# Antibody Contacts on a DUF7668 Domain

The target is a DUF7668 domain-containing protein from Deinococcus: MQHITESQLKAEIKAIISLLVEENYRAIQVQNILPYGNIFVLIERIQQYPGHITMPPDRAFDDLEFIEFEVTEDNFFFQAELNLWFDNQESDLTASFLPSTDQAKSLICLYDLHVL

The starting antibody Fv, numbered sequentially along each chain, is: VH: DVQLQESGPSLVKPSQTLSLTCSVTGDPNGYNDASWIRKFPGNRLEYMGYVTRLGEASYNPSLKSRISITRDTSKNQYYLDLNSVTTEDTATYYCANDAFDYWGQGTLVTVSA VL: DIVLTQSPATLSVTPGNSVSLSCRASQSINDSLHWYQQKSHESPRLLIKFADELESGIPSRFSGSGSGTDFTLSINSVETEDFGMYFCQQFKRMPPTFGGGTKLEIK

Co-folded model of the target and the binder:
């Protein structure tokens, strides 16, 4: 299926954030959510941020913006960013998402996690 | 497959800086971050730290003031510098990838007067 | 730091018998625990990921179990090539820490 809706991408991002909040590192690895990244870096950046990671409100996912690029005639590249939430408050620790390299397991992957 | 190999001196004098190199093959774009781990006499393993493909490092707090981990992306090499060594730093030093499923062969470094 | 306590320190076994090695964490680490084997003059070798997931290429006589604080590595019908050191390692919290190891030796 070549066409992926924003609604589908938002649902996938919400599922990934849920795994982070649950500290479900097994699912993160099995679903190949960090194909470019390092689980130790992920754990450390969340651990060092003040407070406890919590689920963003629905409006944070509803307000997601996707930047789309056409890489080839048949393929899209997109990027989305979402701030993580700690103690039910929005933080400046930002997750960046790209298309997955293994779409049989996931549509989207977590590329980066930084304070911007 | 990713392969890692440690190199450097096997003998270092106290108060000097221990400097080791980890050479990586099979990772042409540097997708793997690298970590340093050491094994003391008596089989105790200690995680030392990592450096990311972007050059961002993090260190075990036990070593924080003495350790530096860096990389050269063009050479696909990672470096460990441990300052002000003592005989307590005598160990076998390993580099490993981020998942710890690939380890170098290890290099024994003895710190002795 | 999370402390991992491995027991026993040394385990003597006759080849063909089965053994269990224990790793206990000072606080819950869910399933964020790996097991490694290190034979003499070799690098550590990853055996089991996430407490119970056998690494590719590892013989099926190895298995892992546990969650939270209590973890077990089991070797069914020990072979002569299995003698050496076994370490558990947690990564629930940074820095990752290792247990003190169990030496598996011939009886």

Nothing is measured in a laboratory; every structure and outcome is a computed prediction.

## The surface around N38 and E44

Round 1 changes the heavy chain (HC), E to I at position 56 and D to A at 98. The predicted interaction is weaker than that of the parent, the best design so far. HC I56 gives up a salt bridge to the target's R45, while HC A98 still rests against N38. The light chain (LC) also loses contacts with E23 and F40. (Residues without a chain label are the target's.)

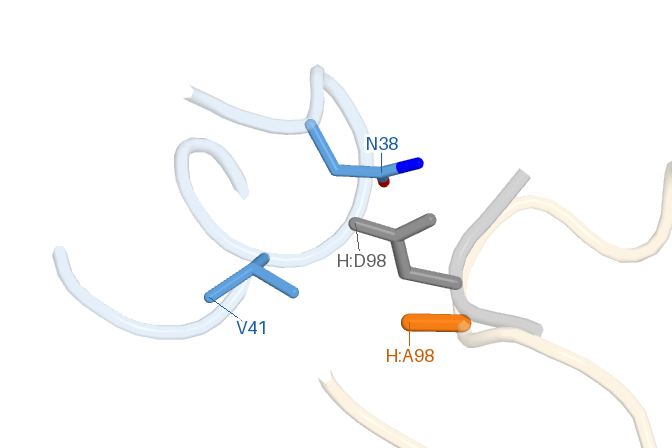
HC D to A at 98 near N38 and V41, with the old binder overlaid on the new pose, old side chain gray, new orange and target blue. Only one of the repeated predictions is pictured each time, with dashes for its possible hydrogen bonds; the text follows the consensus of the predictions, so the two can differ.

Round 2 introduces HC Y to I at position 50, HC L to Y at 54 and LC P to F at 96. Predicted affinity is compromised. HC Y50 lies against V41 and E44 and hydrogen-bonds to the latter; isoleucine, shorter and without a hydroxyl, only grazes V41. That loss may outweigh LC F96 reaching I43 as well as F40. HC 54 makes no stable contact either way.

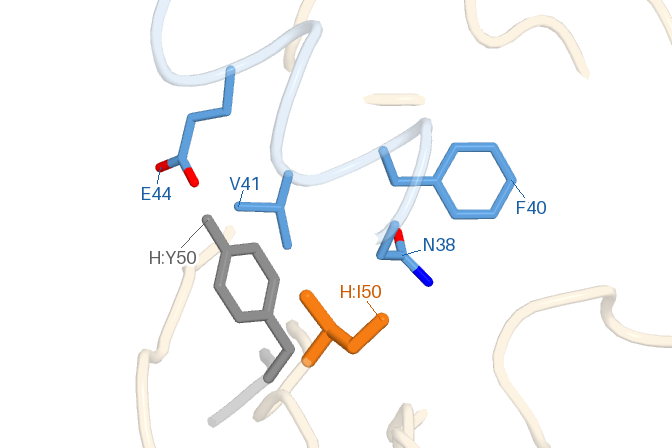
HC Y to I at 50, with N38, F40, V41 and E44.

Round 3, HC R to Y at position 53 with E to I at 56, brings essentially no predicted change. HC 53 merely brushes the target, first at Y111 and now at Y36. The R45 salt bridge disappears again and looks dispensable, casting suspicion on HC A98 in round 1.

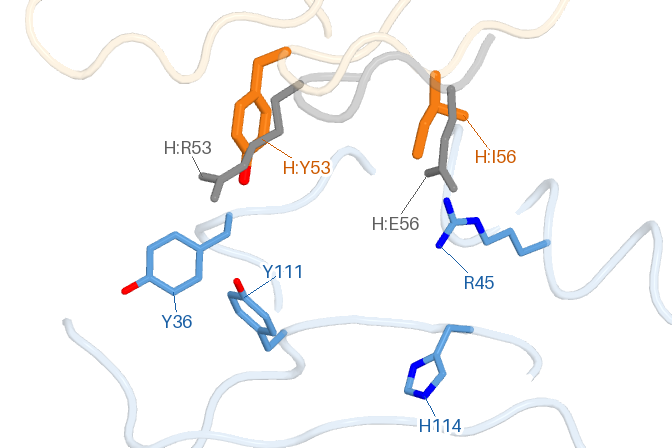
HC R to Y at 53 and E to I at 56, with Y36, R45, Y111 and H114.

In round 4, the binder bearing HC D to H at position 33, HC F to M at 100 and LC M to L at 94 is predicted to stick far worse than the parent. HC H33 meets G37 and N38 but lacks the aspartate's hydrogen bond to N38. HC M100 retains contact with F40, whereas the branched LC L94 loses it. Either loss could contribute.

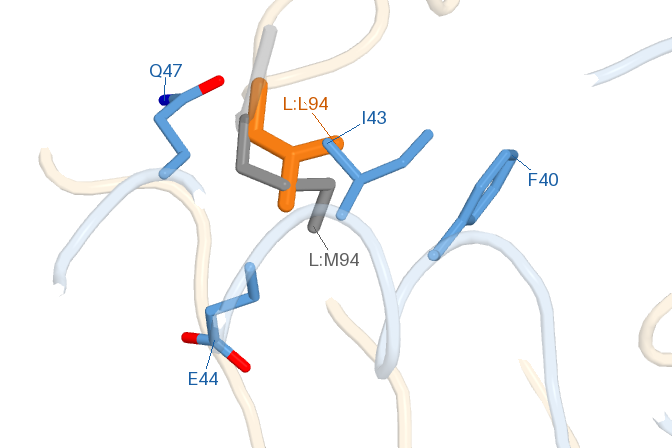
LC M to L at 94, with F40, I43, E44 and Q47.

In round 5, HC Y to W at position 31, Y to E at 50 and D to F at 98 make for a much worse binder in the prediction. HC W31 spreads from Y36 onto P35 and G37, and HC F98 adds I39. HC E50 finds hydrogen bonds to N38 and the V41 backbone but abandons E44, whose like charge may repel it. Extra contacts evidently need not mean a better fit.

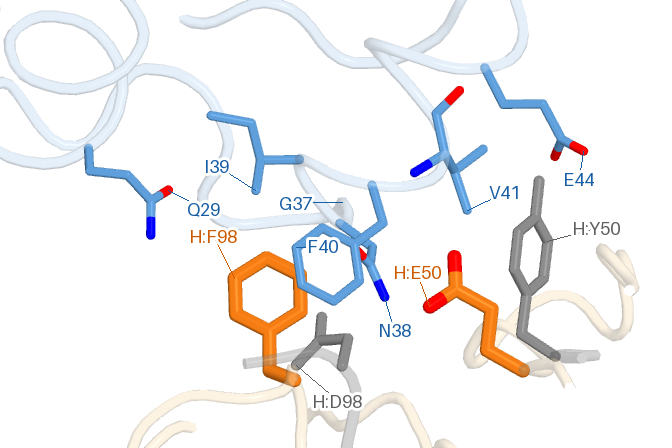
HC Y to E at 50 and D to F at 98, with Q29, N38, F40, E44 and neighbours.

## The helices bearing R26 and F40

Carrying HC S to Y at position 58, LC N to D at 30 and LC F to P at 50, the round 6 binder forms a far weaker predicted interaction. LC F50 covers Y25, R26 and Q29, with a backbone hydrogen bond to R26; proline keeps only contact with R26 and adds V30. The bulky HC Y58 leans on E44, which loses its hydrogen bonds from both HC 58 and HC Y50. LC 30 remains peripheral.

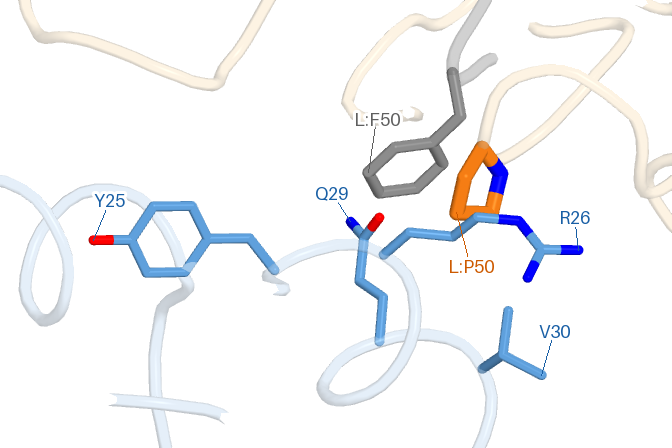
LC F to P at 50, with Y25, R26, Q29 and V30.

Round 7 combines HC R to Y at position 53, E to I at 56 and F to L at 100. Predicted affinity is improved, and this design becomes the parent. The first two mutations were neutral in round 3, so the gain points to HC L100, at least in their company. Leucine still contacts F40, and the smaller side chain may let it settle more snugly: the framework residue HC Y47 now meets F40 too, while LC E53 reaches R26.

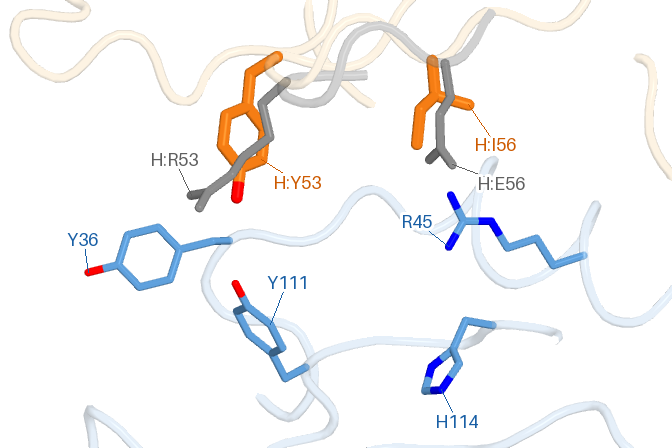
HC R to Y at 53 and E to I at 56, with Y36, R45, Y111 and H114.

Round 8, with HC Y to H at position 50, LC N to M at 30 and LC M to S at 94, is a large predicted regression. HC H50 keeps V41 but loses E44. LC S94 preserves the backbone hydrogen bond to Q47, yet seems too short to cover F40 and I43, and HC Y47 also leaves F40. LC 30 still only skims E22 and E23.

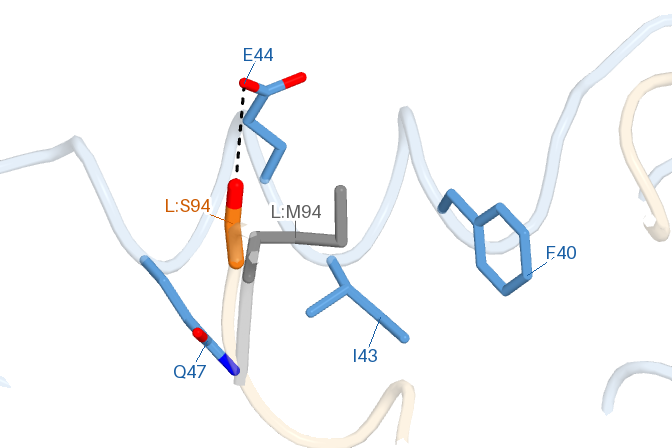
LC M to S at 94, with F40, I43, E44 and Q47.

In round 9, the binder with HC Y to K at position 50 and LC D to K at 52 is expected to hold far less well. No reliable pose emerges, so the new contacts are unknown. Plausibly, lysine cannot replace the tyrosine ring over V41, and LC K52 puts positive charge where aspartate paired with R26.

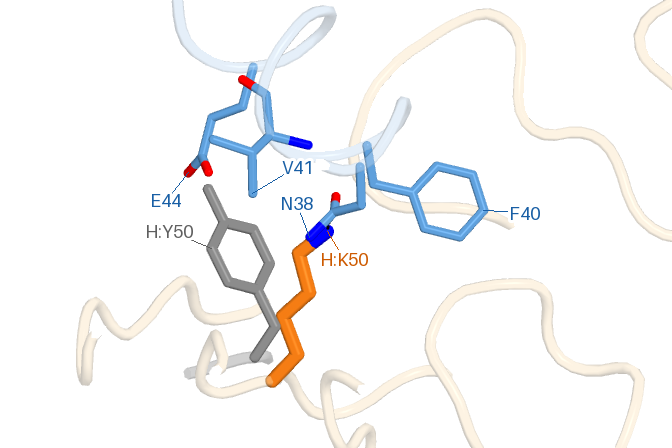
HC Y to K at 50, with N38, F40, V41 and E44.

In round 10, HC Y to D at position 31 and LC M to F at 94 yield a much poorer predicted binder. HC D31 loses touch with Y36. LC F94 retains E44 and Q47 but misses F40 and I43, suggesting that a rigid ring cannot follow methionine's flexible path.

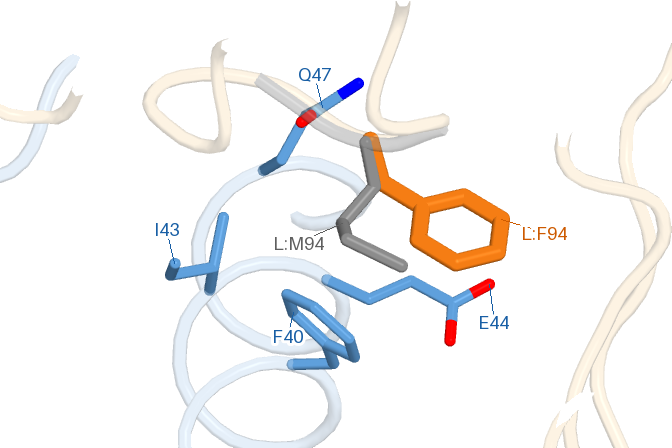
LC M to F at 94, with F40, I43, E44 and Q47.

With LC K to Q at position 92 and P to V at 96, the round 11 binder forms a predicted interaction that roughly matches the parent's. LC Q92 trades a salt bridge with E23 for a hydrogen bond to its backbone and contact with Y25. LC V96, small and nonpolar like proline, stays against F40. Neither mutation is kept.

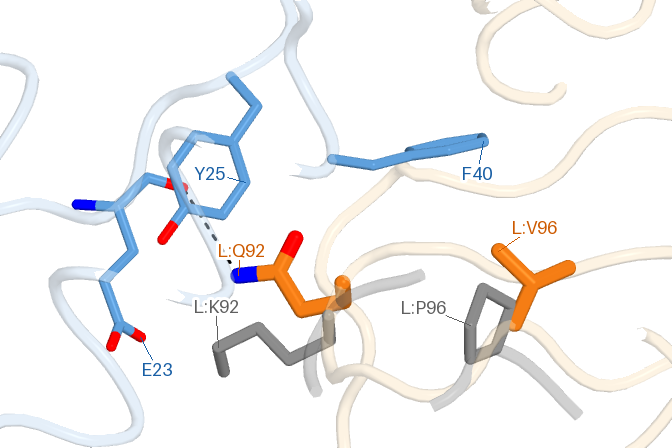
LC K to Q at 92 and P to V at 96, with E23, Y25 and F40.

Round 12 introduces HC A to P at position 99 and LC F to M at 91. Computed affinity improves, making this the new parent. Both positions extend their contact from F40 to I39, HC D98 gains a hydrogen bond to N38, and HC Y50 reaches F40. Proline may steady CDR-H3 while methionine moulds to the hydrophobic patch, but their contributions cannot be separated.

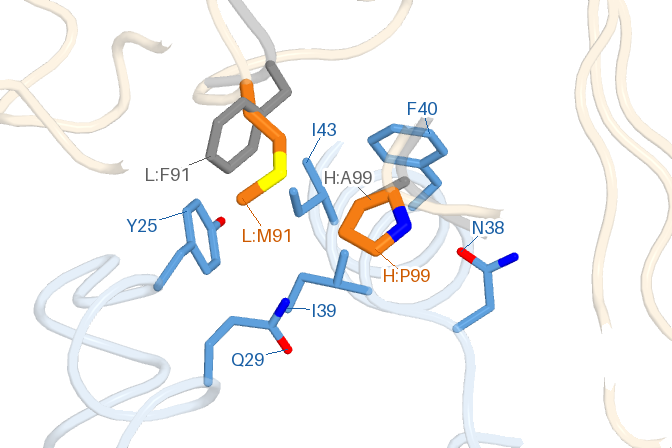
HC A to P at 99 and LC F to M at 91, with Y25, Q29, N38, I39, F40 and I43.

## The polar rim and its neighbours

Round 13, combining HC D to S at position 98, LC D to K at 31 and LC F to W at 50, is a predicted step backwards. HC S98 still hydrogen-bonds to N38 but no longer nestles against it or F40. LC K31 replaces a salt bridge to R26 with a like charge. LC W50 covers the same residues as phenylalanine but lacks the backbone hydrogen bond. All three may cost something.

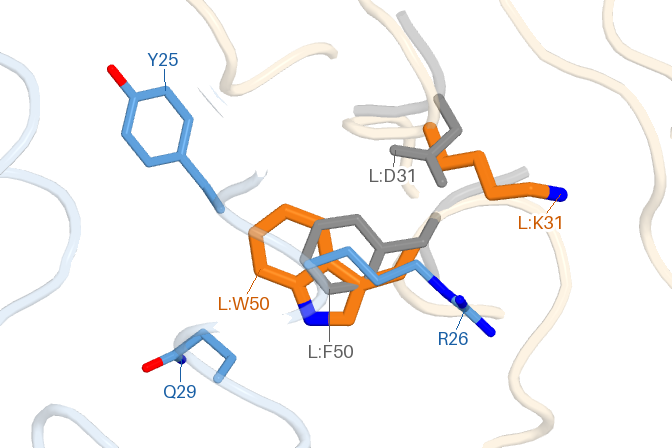
LC F to W at 50 and D to K at 31, with Y25, R26 and Q29.

In round 14, the binder bearing HC S to T at position 35, HC S to A at 58 and LC M to V at 94 is predicted to stick far worse. Its pose is too uncertain to read. Alanine lacks the hydroxyl that bonded to E44, valine may be too short for F40 and I43, and threonine could crowd HC 35, at the edge of F40.

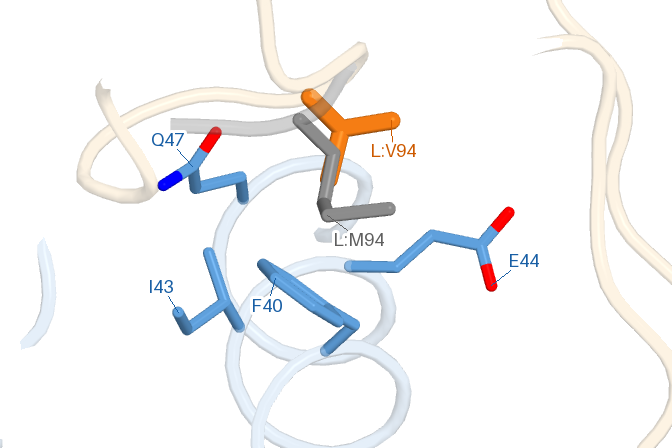
LC M to V at 94, with F40, I43, E44 and Q47.

In round 15, HC P to S at position 28 and LC K to Q at 92 leave the predicted binding about unchanged. HC 28 has no lasting target contact in either form. LC Q92 again meets Y25 and the E23 backbone, apparently an even exchange for the salt bridge. The parent stays.

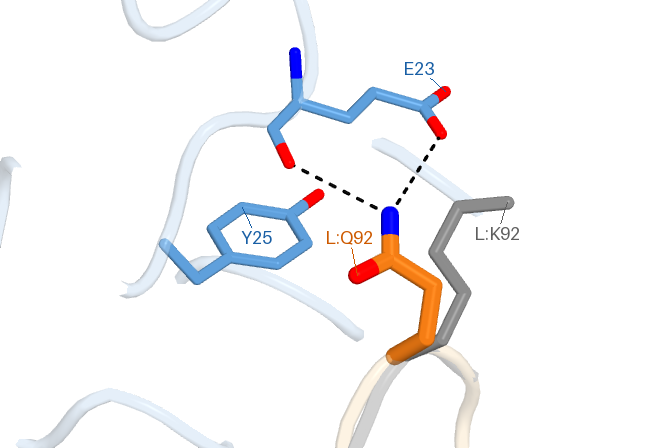
LC K to Q at 92, with E23 and Y25.

Carrying HC S to T at position 58 and LC F to L at 50, the round 16 binder forms a much weaker predicted interaction. Without a dependable pose, the cause is conjectural. Threonine's extra methyl may misalign the hydroxyl serving E44, and leucine lacks the flat face that covered Y25, R26 and Q29.

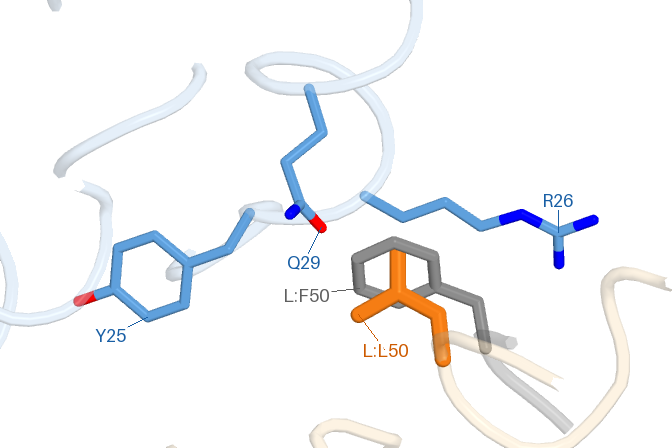
LC F to L at 50, with Y25, R26 and Q29.

Round 17 introduces HC A to I at position 57 and LC K to Q at 92. Predicted affinity is approximately conserved. HC 57 remains without a firm contact, LC Q92 repeats its exchange at E23, and HC T52 newly touches N38 to no evident benefit. Neither mutation is retained.

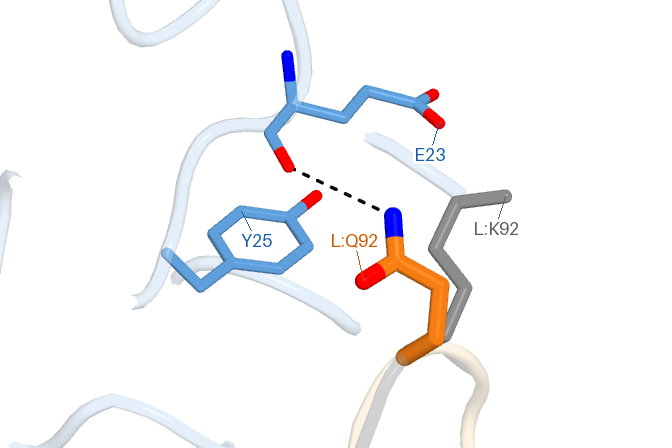
LC K to Q at 92, beside E23 and Y25.

## What the target asks of a binder

The best design comes from round 12. It carries HC Y53, I56, P99 and L100 with LC M91, has a confidently modelled interface, and is predicted to bind better than the start.

Its sequence is: VH: DVQLQESGPSLVKPSQTLSLTCSVTGDPNGYNDASWIRKFPGNRLEYMGYVTYLGIASYNPSLKSRISITRDTSKNQYYLDLNSVTTEDTATYYCANDPLDYWGQGTLVTVSA VL: DIVLTQSPATLSVTPGNSVSLSCRASQSINDSLHWYQQKSHESPRLLIKFADELESGIPSRFSGSGSGTDFTLSINSVETEDFGMYFCQQMKRMPPTFGGGTKLEIK

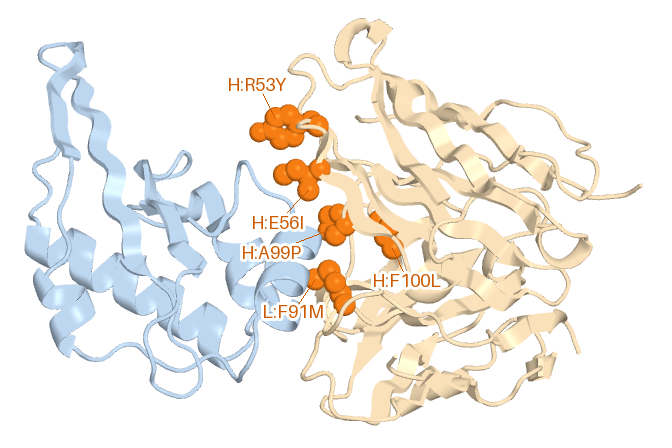
The whole final complex, target pale blue and binder pale orange, with side chains that differ from the start as orange spheres.

The predictions favor close nonpolar packing around I39, F40 and I43: leucine at HC 100, proline at HC 99 together with methionine at LC 91, and a small side chain at LC 96. Methionine appears important at LC 94, since every design replacing it fares far worse, although always with other mutations present.

With the same caveat, they favor HC Y50 and the small HC S58 as hydroxyl donors to E44, and HC D33 and D98 beside N38. R26 is best served by the ring of LC F50 and the acidic LC D31, D52 and E53. The salt bridges to R45 and from LC 92 to E23 appear optional, and HC 28, 53 and 57 tolerate the substitutions tried.

The predictions argue against positive charge near R26, loss of the hydrogen bonds to E44, and short, branched or rigid replacements for LC M94.